Designing a minibinder against an Ottowia dehydratase

A histidine sits in the loop joining a helix to an exposed strand on 4a-hydroxytetrahydrobiopterin dehydratase from Ottowia, the target here, whose sequence may cover just one domain. Every structure and outcome below is computed, and none has been tested by experiment.

The target sequence: MNIEAIPTGWQRTTQDGTPAIERRWRFADFHQTMAFVNAVAGVAHAQDHHPELAVGYGHCTVRYTTHDAGGLTARDLAAAEAVNALPQGQQQDAA

The starting binder, an 82-residue miniprotein: GKTAADYLNELSKAKTLEEYIKAEQKIAKEAKENGELEHIDDPKGPYVIFYDEKTGKYVAMKVSFKPDPNNPDEFILRLEKQ

Folding the sequences together gives this model.
Amino acid sequence: MNIEAIPTGWQRTTQDGTPAIERRWRFADFHQTMAFVNAVAGVAHAQDHHPELAVGYGHCTVRYTTHDAGGLTARDLAAAEAVNALPQGQQQDAA
Amino acid sequence: GKTAADYLNELSKAKTLEEYIKAEQKIAKEAKENGELEHIDDPKGPYVIFYDEKTGKYVAMKVSFKPDPNNPDEFILRLEKQ
């Protein structure tokens, strides 16, 4: 029960009233943004765990929750770590 | 025929959501016809497309779009869930 170990760069939020985590990325343009979106889809498919995305022409927010559990689970944390590792998201400064 | 790199390159050229949707629909149709698509339940899309290394094929994951009420140039994209 240590959900305080939110992956680097992620923050707590809600998705349709359900506890969730999210992280925002910025990109130079739309094609870089969509390249990241497609990479995230690959993570979601490999893990069989799918996020919601808020996509602009130069940024993307990825949001995870486990709807069947009514909140966060270890699957959300593992997915967030995998998204953090994507090379397409390495333009974000990891302070 | 076209490769994974060719399809991703065409997607990277889309500068609007409309162009992206058109490109995704074309890619999904071509990949299915070439036997390069793992599975697709709805041929109309819209999709996001990625390569699945376990199967050696593309996957077209159906998505839905809706406008972001706080920013008309943005959209909320939901990936299909199990």

That histidine is the target's His50. The binder's third strand pairs with the target strand at Leu53 and Val55, while its other strands and second helix lie against the target helix running through Phe30, Asn38 and His45. Each design is compared with the parent, the best design so far, which stays in place until another improves on it.

What does E74P+Q82D do? It is predicted to weaken binding. In the parent, the binder's loop residue Glu74 rests against target Val55 and hydrogen-bonds to target His59, while binder Gln82 only grazes His50. Proline's side chain cannot make that bond, but the new complex is too uncertain to assign blame.

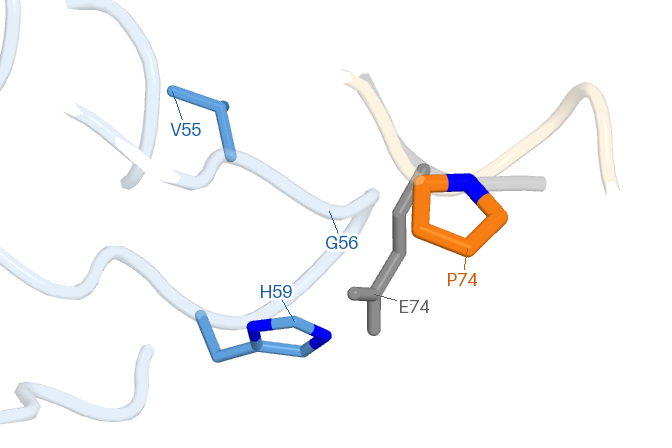
E74P beside target Val55, Gly56 and His59, with the old side chain gray, the new one orange and target residues blue. Each close-up shows one of several predicted models, with close polar atoms joined by dashes; the text counts only contacts that most of the models share.

How does A14W+L77M fare? Predicted binding stays about level. On the binder's third strand, Met77 keeps leucine's backbone bond to target Leu53 and trades contact with Val55 for Val37, a reasonable exchange among nonpolar neighbors. The binder's loop tryptophan finds no lasting partner, and its Arg78 loses a salt bridge to target Asp16 and packing against Glu52.

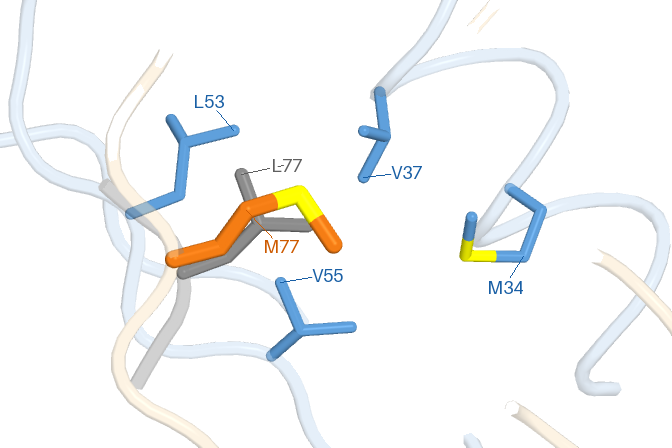
L77M among target Met34, Val37, Leu53 and Val55.

What happens with F50K+E74K? The pair is predicted to weaken binding greatly. The parent's Phe50, on its first strand, covers target Ala41, Gly42 and His45. Lysine puts a charge on that largely nonpolar patch, while the other change reverses the charge beside target His59. Either could be responsible, and no reliable pose emerges.

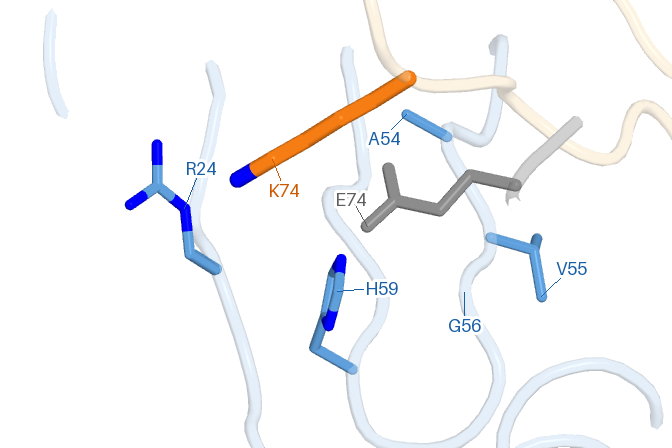
E74K, laid onto the parent's pose, near target Arg24, Val55 and His59.

What about L77N alone? It is predicted to weaken binding sharply, leaving the binder's placement uncertain. The leucine lies against target Leu53 and Val55. Since methionine is tolerated here, the likely problem is burying a polar amide among hydrocarbon side chains.

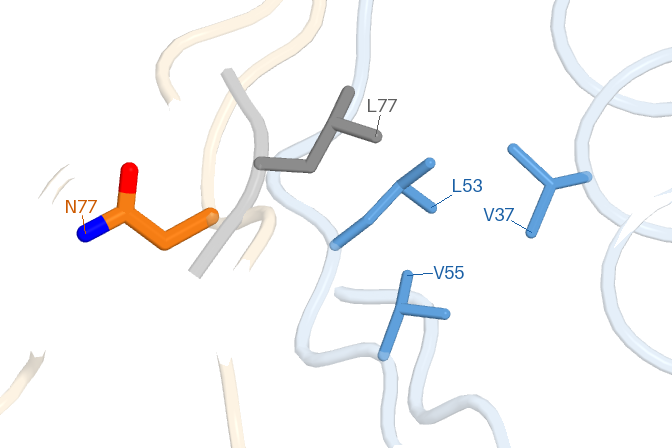
L77N beside target Val37, Leu53 and Val55.

Does I49L matter? It leaves predicted binding essentially unchanged. Both isomers, on the binder's first strand, merely brush target Asn38, so the swap has little to act on.

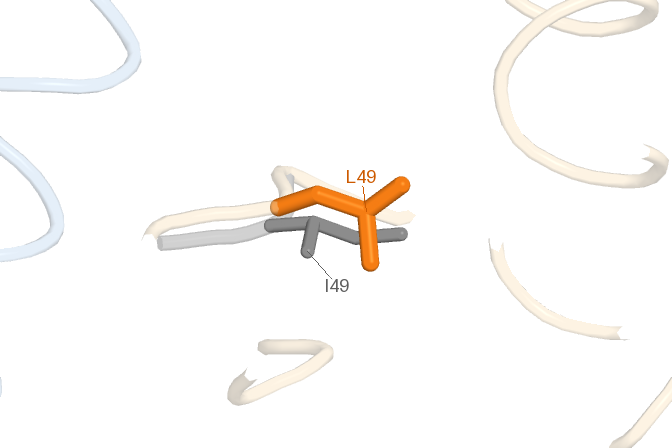
I49L, with no target residue near enough to draw.

Where does L11F+F50N lead? Predicted binding holds roughly steady. Binder Asn50 gives up the ring's contacts with target Ala41 and His45, but still touches Gly42 and hydrogen-bonds to the backbone of Asn38, which may compensate. Phe11, in the binder's first helix, loses leucine's faint touch on Asn38. The binder's Met61 contact with His50 and Arg78 bridge to Asp16 also lapse.

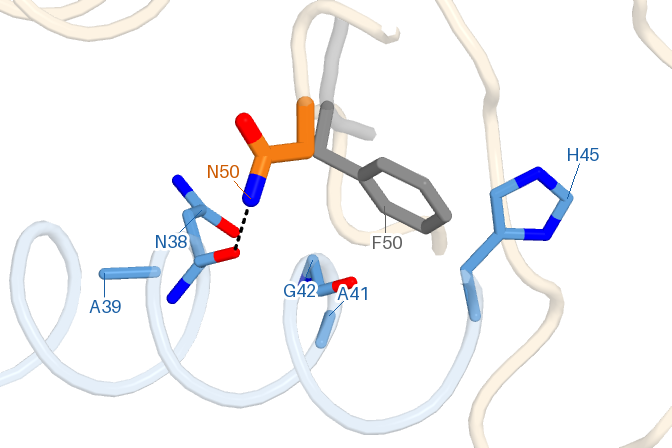
F50N near target Asn38, Ala41, Gly42 and His45.

How does Y20I+F50L compare? This design is predicted to weaken binding. Tyr20, on the binder's second helix, normally packs against target Phe30 and Met34 and hydrogen-bonds to Asn38. Isoleucine lacks the hydroxyl, and leucine at binder position 50 offers neither a flat ring nor an amide. Without a trustworthy pose, these remain possible explanations.

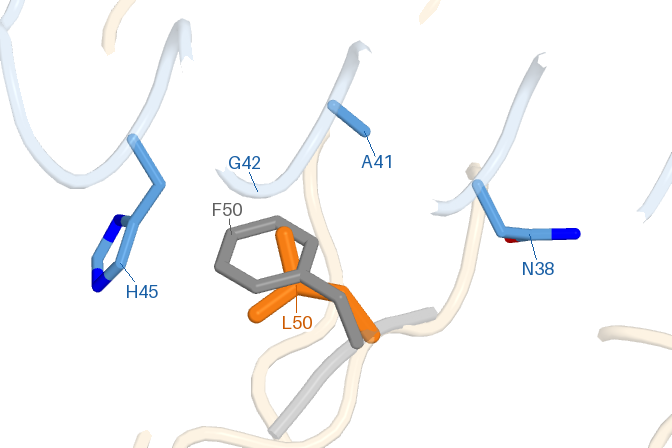
F50L facing target Asn38, Ala41, Gly42 and His45.

What follows from F75L+L77P? The changes are predicted to weaken binding severely, and the modelled complex is unreliable. The parent's Phe75 and Leu77 form backbone bonds with target Val55 and Leu53, respectively. Proline has no backbone NH and fits strands poorly, so it probably disrupts the pairing, though losing the phenylalanine may contribute.

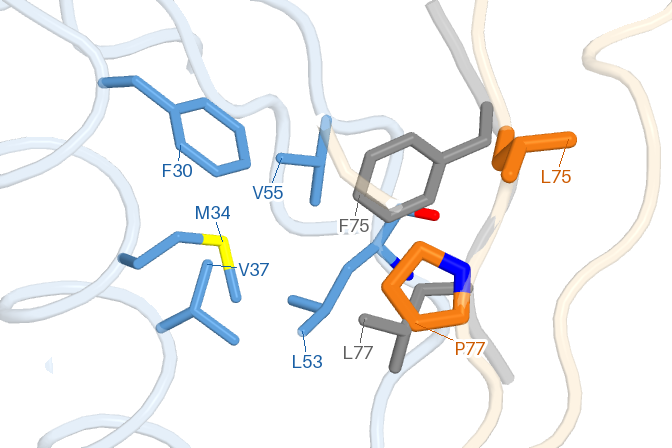
F75L+L77P near target Phe30, Met34, Val37, Leu53 and Val55.

What is the effect of L8E? It is predicted to strengthen binding. Leu8, in the binder's first helix, has no consistent target contact, whereas glutamate hydrogen-bonds to target His31. A carboxylate suits a histidine partner, and this added bond plausibly explains the gain. The design becomes the parent.

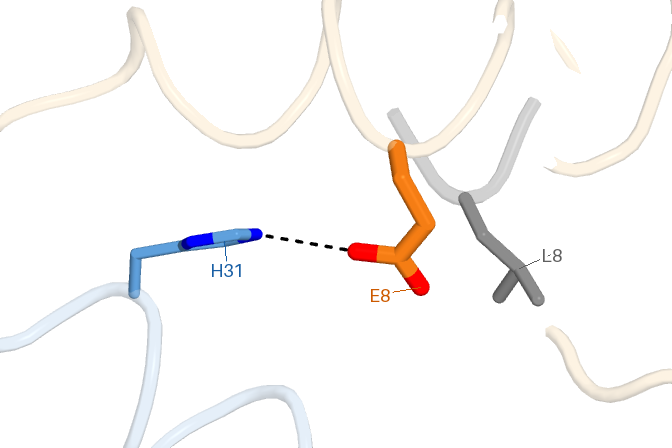
L8E beside target His31.

How does F50R fare on this parent? By itself it is predicted to weaken binding greatly. Arginine retains contact with target Gly42 but loses Ala41 and His45, even as binder Val48 settles against Asn38 and Ala41. Together with the lysine design, this suggests that a long, positively charged side chain suits the patch poorly.

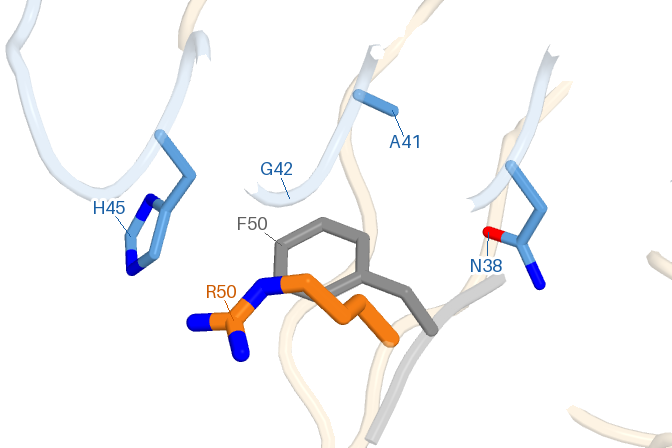
F50R near target Asn38, Ala41, Gly42 and His45.

What does L77M do on its own? Little shifts in predicted binding. Methionine again keeps the backbone bond to target Leu53 and reaches Val37 in place of Val55, while binder Glu74 loses a salt bridge to target Arg24. Nonpolar character seems to count for more here than exact shape.

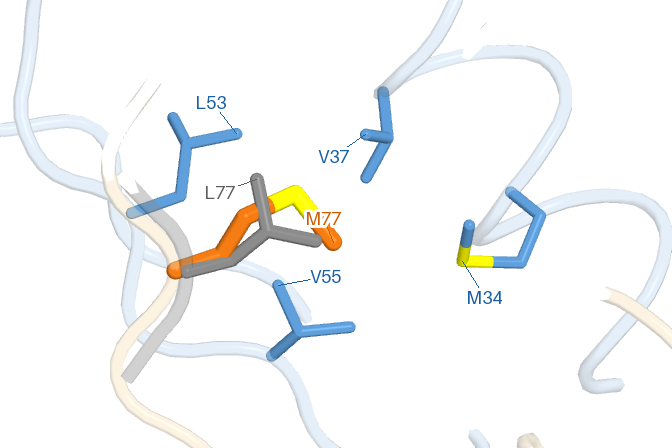
L77M with target Met34, Val37, Leu53 and Val55.

And D68N+L79F? Together they are predicted to strengthen binding, and both are carried forward. Binder loop position 68 stays clear of the target with either residue. On the third strand, Phe79 keeps leucine's contacts with target Ala41, His50 and Pro51, though not Leu53, and binder Met61 leaves His50. The broad ring may fill this hollow better, but its effect is not isolated.

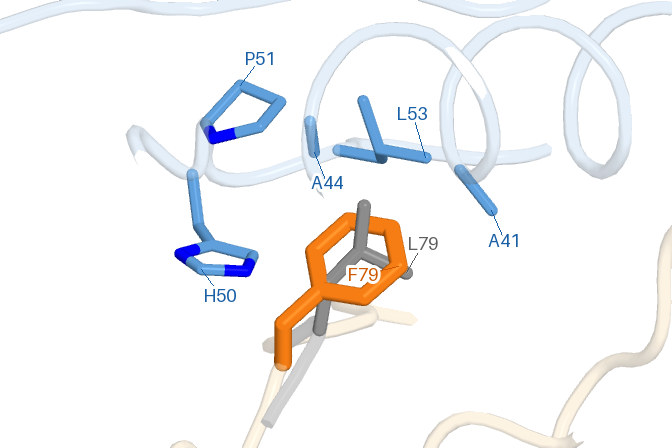
L79F among target Ala41, Ala44, His50, Pro51 and Leu53.

What comes of V59L+F75Y? Predicted binding is much the same. Leu59, on the binder's second strand, packs against target His45, which valine only skims. Tyr75 keeps the backbone bond to target Val55 but loses its packing there. Binder Leu17 and Phe79 pick up target Met34 and Val40, respectively, so gains and losses may cancel.

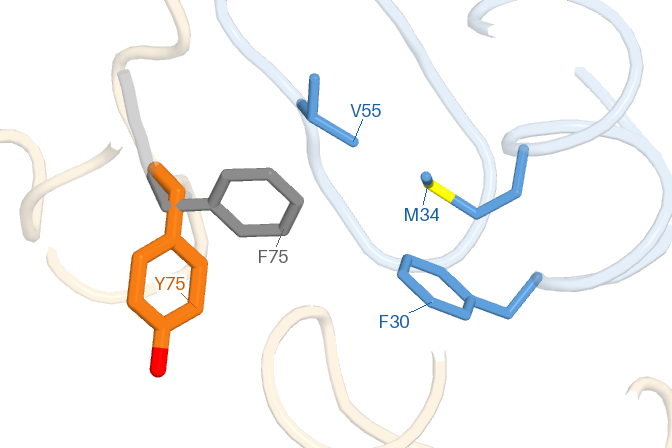
F75Y near target Phe30, Met34 and Val55.

How does I49L behave in this setting? Again it makes no real difference to predicted binding. A glancing contact with target Asn38 becomes a hydrogen bond from the binder's backbone, which apparently adds little.

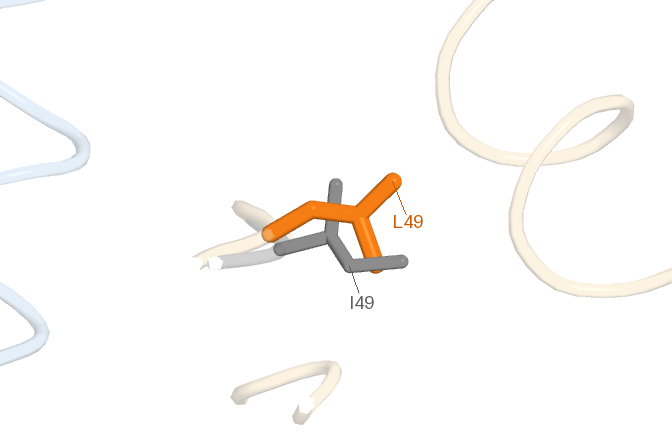
I49L, with no target residue within drawing range.

What does L11V+F79M bring? It is predicted to weaken binding. Binder Val11 still grazes target His31 but no longer Asn38. Met79 keeps the ring's partners and adds target Val40 and Leu53, and binder Met61 regains His50. These wider contacts do not explain the decline, although a flexible chain may fit less snugly than a rigid ring.

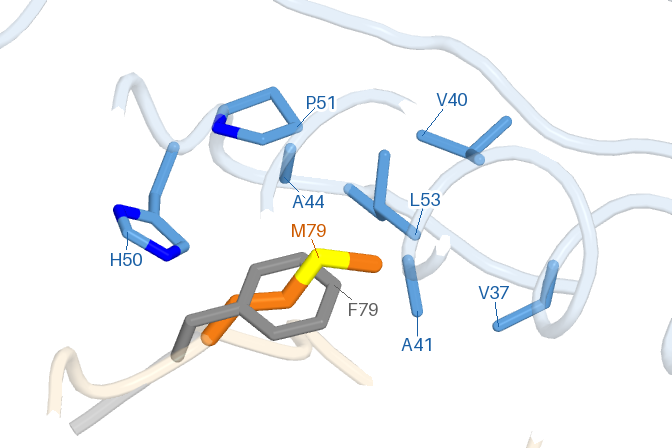
F79M among target Val40, Ala41, His50, Pro51 and Leu53.

What about A31L+K81P? This pair is predicted to strengthen binding and becomes the parent. Position 31, in the binder's second helix, has no stable target contact before or after. Binder Pro81 stays against His50 but forfeits lysine's salt bridge to target Asp48. Binder Phe79 gains target Val40, while Met61 loses Ala41. Proline might stiffen the tail, or leucine steady the helix, but the contacts do not settle it.

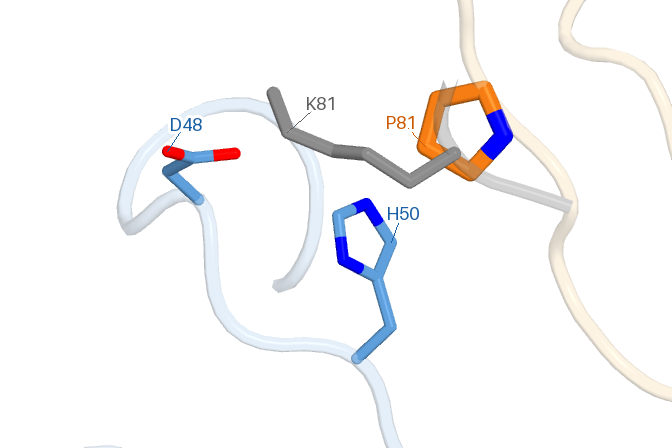
K81P beside target Asp48 and His50.

How does L17F+Y20A turn out? It is predicted to weaken binding. On the binder's second helix, Phe17 stays on target Phe30 and adds Met34 and Val55, but loses a backbone hydrogen bond to Tyr57. Ala20 still touches Phe30 and Met34, yet cannot bond to Asn38. Binder Phe75 also comes away from Phe30 and Val55, so the new ring may be displacing useful packing.

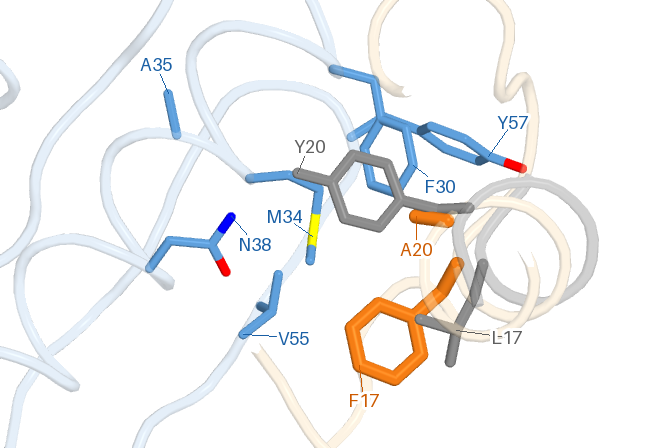
L17F+Y20A near target Phe30, Met34, Asn38, Val55 and Tyr57.

What results from M61F+E74D? These changes are predicted to weaken binding. Phe61, on the binder's second strand, keeps target His50 but loses His45. Binder Asp74 still bonds to His59 and now touches Gly56, but the salt bridge to target Arg24 goes, perhaps because aspartate is shorter. Binder Val48 gains Ala41, while Phe79 loses Val40 and Pro81 loses His50. Either change could be the cause.

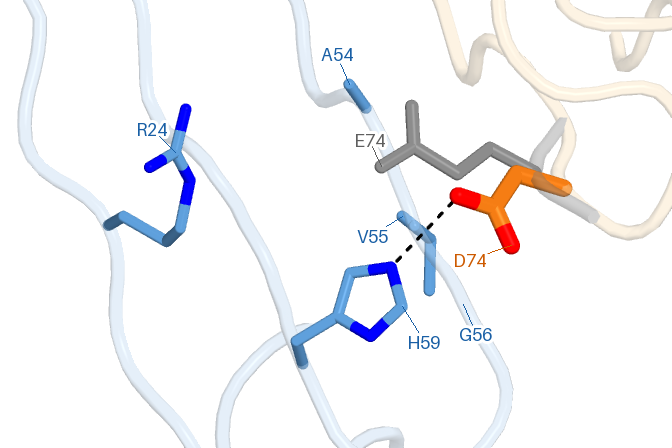
E74D near target Arg24, Val55, Gly56 and His59.

What does I76M+F79L do? The combination is predicted to weaken binding. On the binder's third strand, Met76 keeps target Ala54 but loses Glu52, and Leu79 holds Ala41, His50 and Pro51 while losing Val40 and Leu53. This fits a preference for the larger ring, although giving up a strand-favoring isoleucine could also matter.

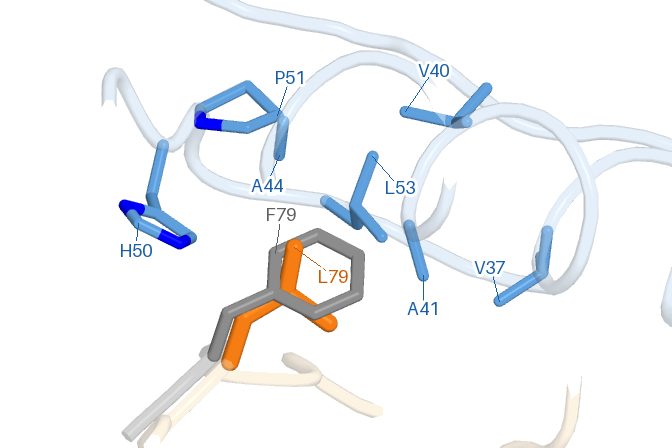
F79L among target Val40, Ala41, His50, Pro51 and Leu53.

The best design overall is L8E+A31L+D68N+L79F+K81P. It is predicted to bind far more strongly than the starting binder, with a confidently modelled interface.

Its sequence: GKTAADYENELSKAKTLEEYIKAEQKIAKELKENGELEHIDDPKGPYVIFYDEKTGKYVAMKVSFKPNPNNPDEFILRFEPQ

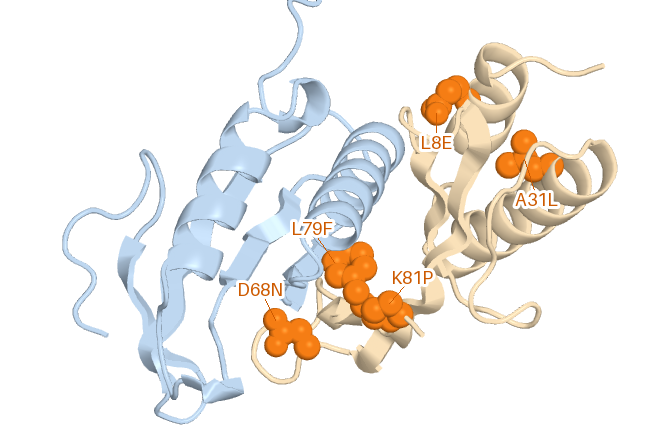
The whole final complex, with the target pale blue, the binder pale orange and side chains that differ from the start as orange spheres.

The predictions favor a binder that pairs a strand with target Leu53 and Val55 through its positions 75 and 77. Position 75 accepts phenylalanine or tyrosine, and 77 suits leucine or methionine. Phenylalanine is favored at binder position 79, against target Ala41, His50 and Pro51, although it is only ever changed alongside another residue. Binder Phe50 covers target Ala41, Gly42 and His45, with asparagine a possible substitute.

Around this core, the predictions favor glutamate at binder position 8 to meet target His31. On evidence from paired changes, they also favor keeping binder Glu74 by target Arg24 and His59, Tyr20 by Phe30, Met34 and Asn38, and Met61 by His45 and His50, and adopting Pro81 together with Leu31. The choices to avoid are asparagine or proline at binder position 77 and a long, positive side chain at binder position 50.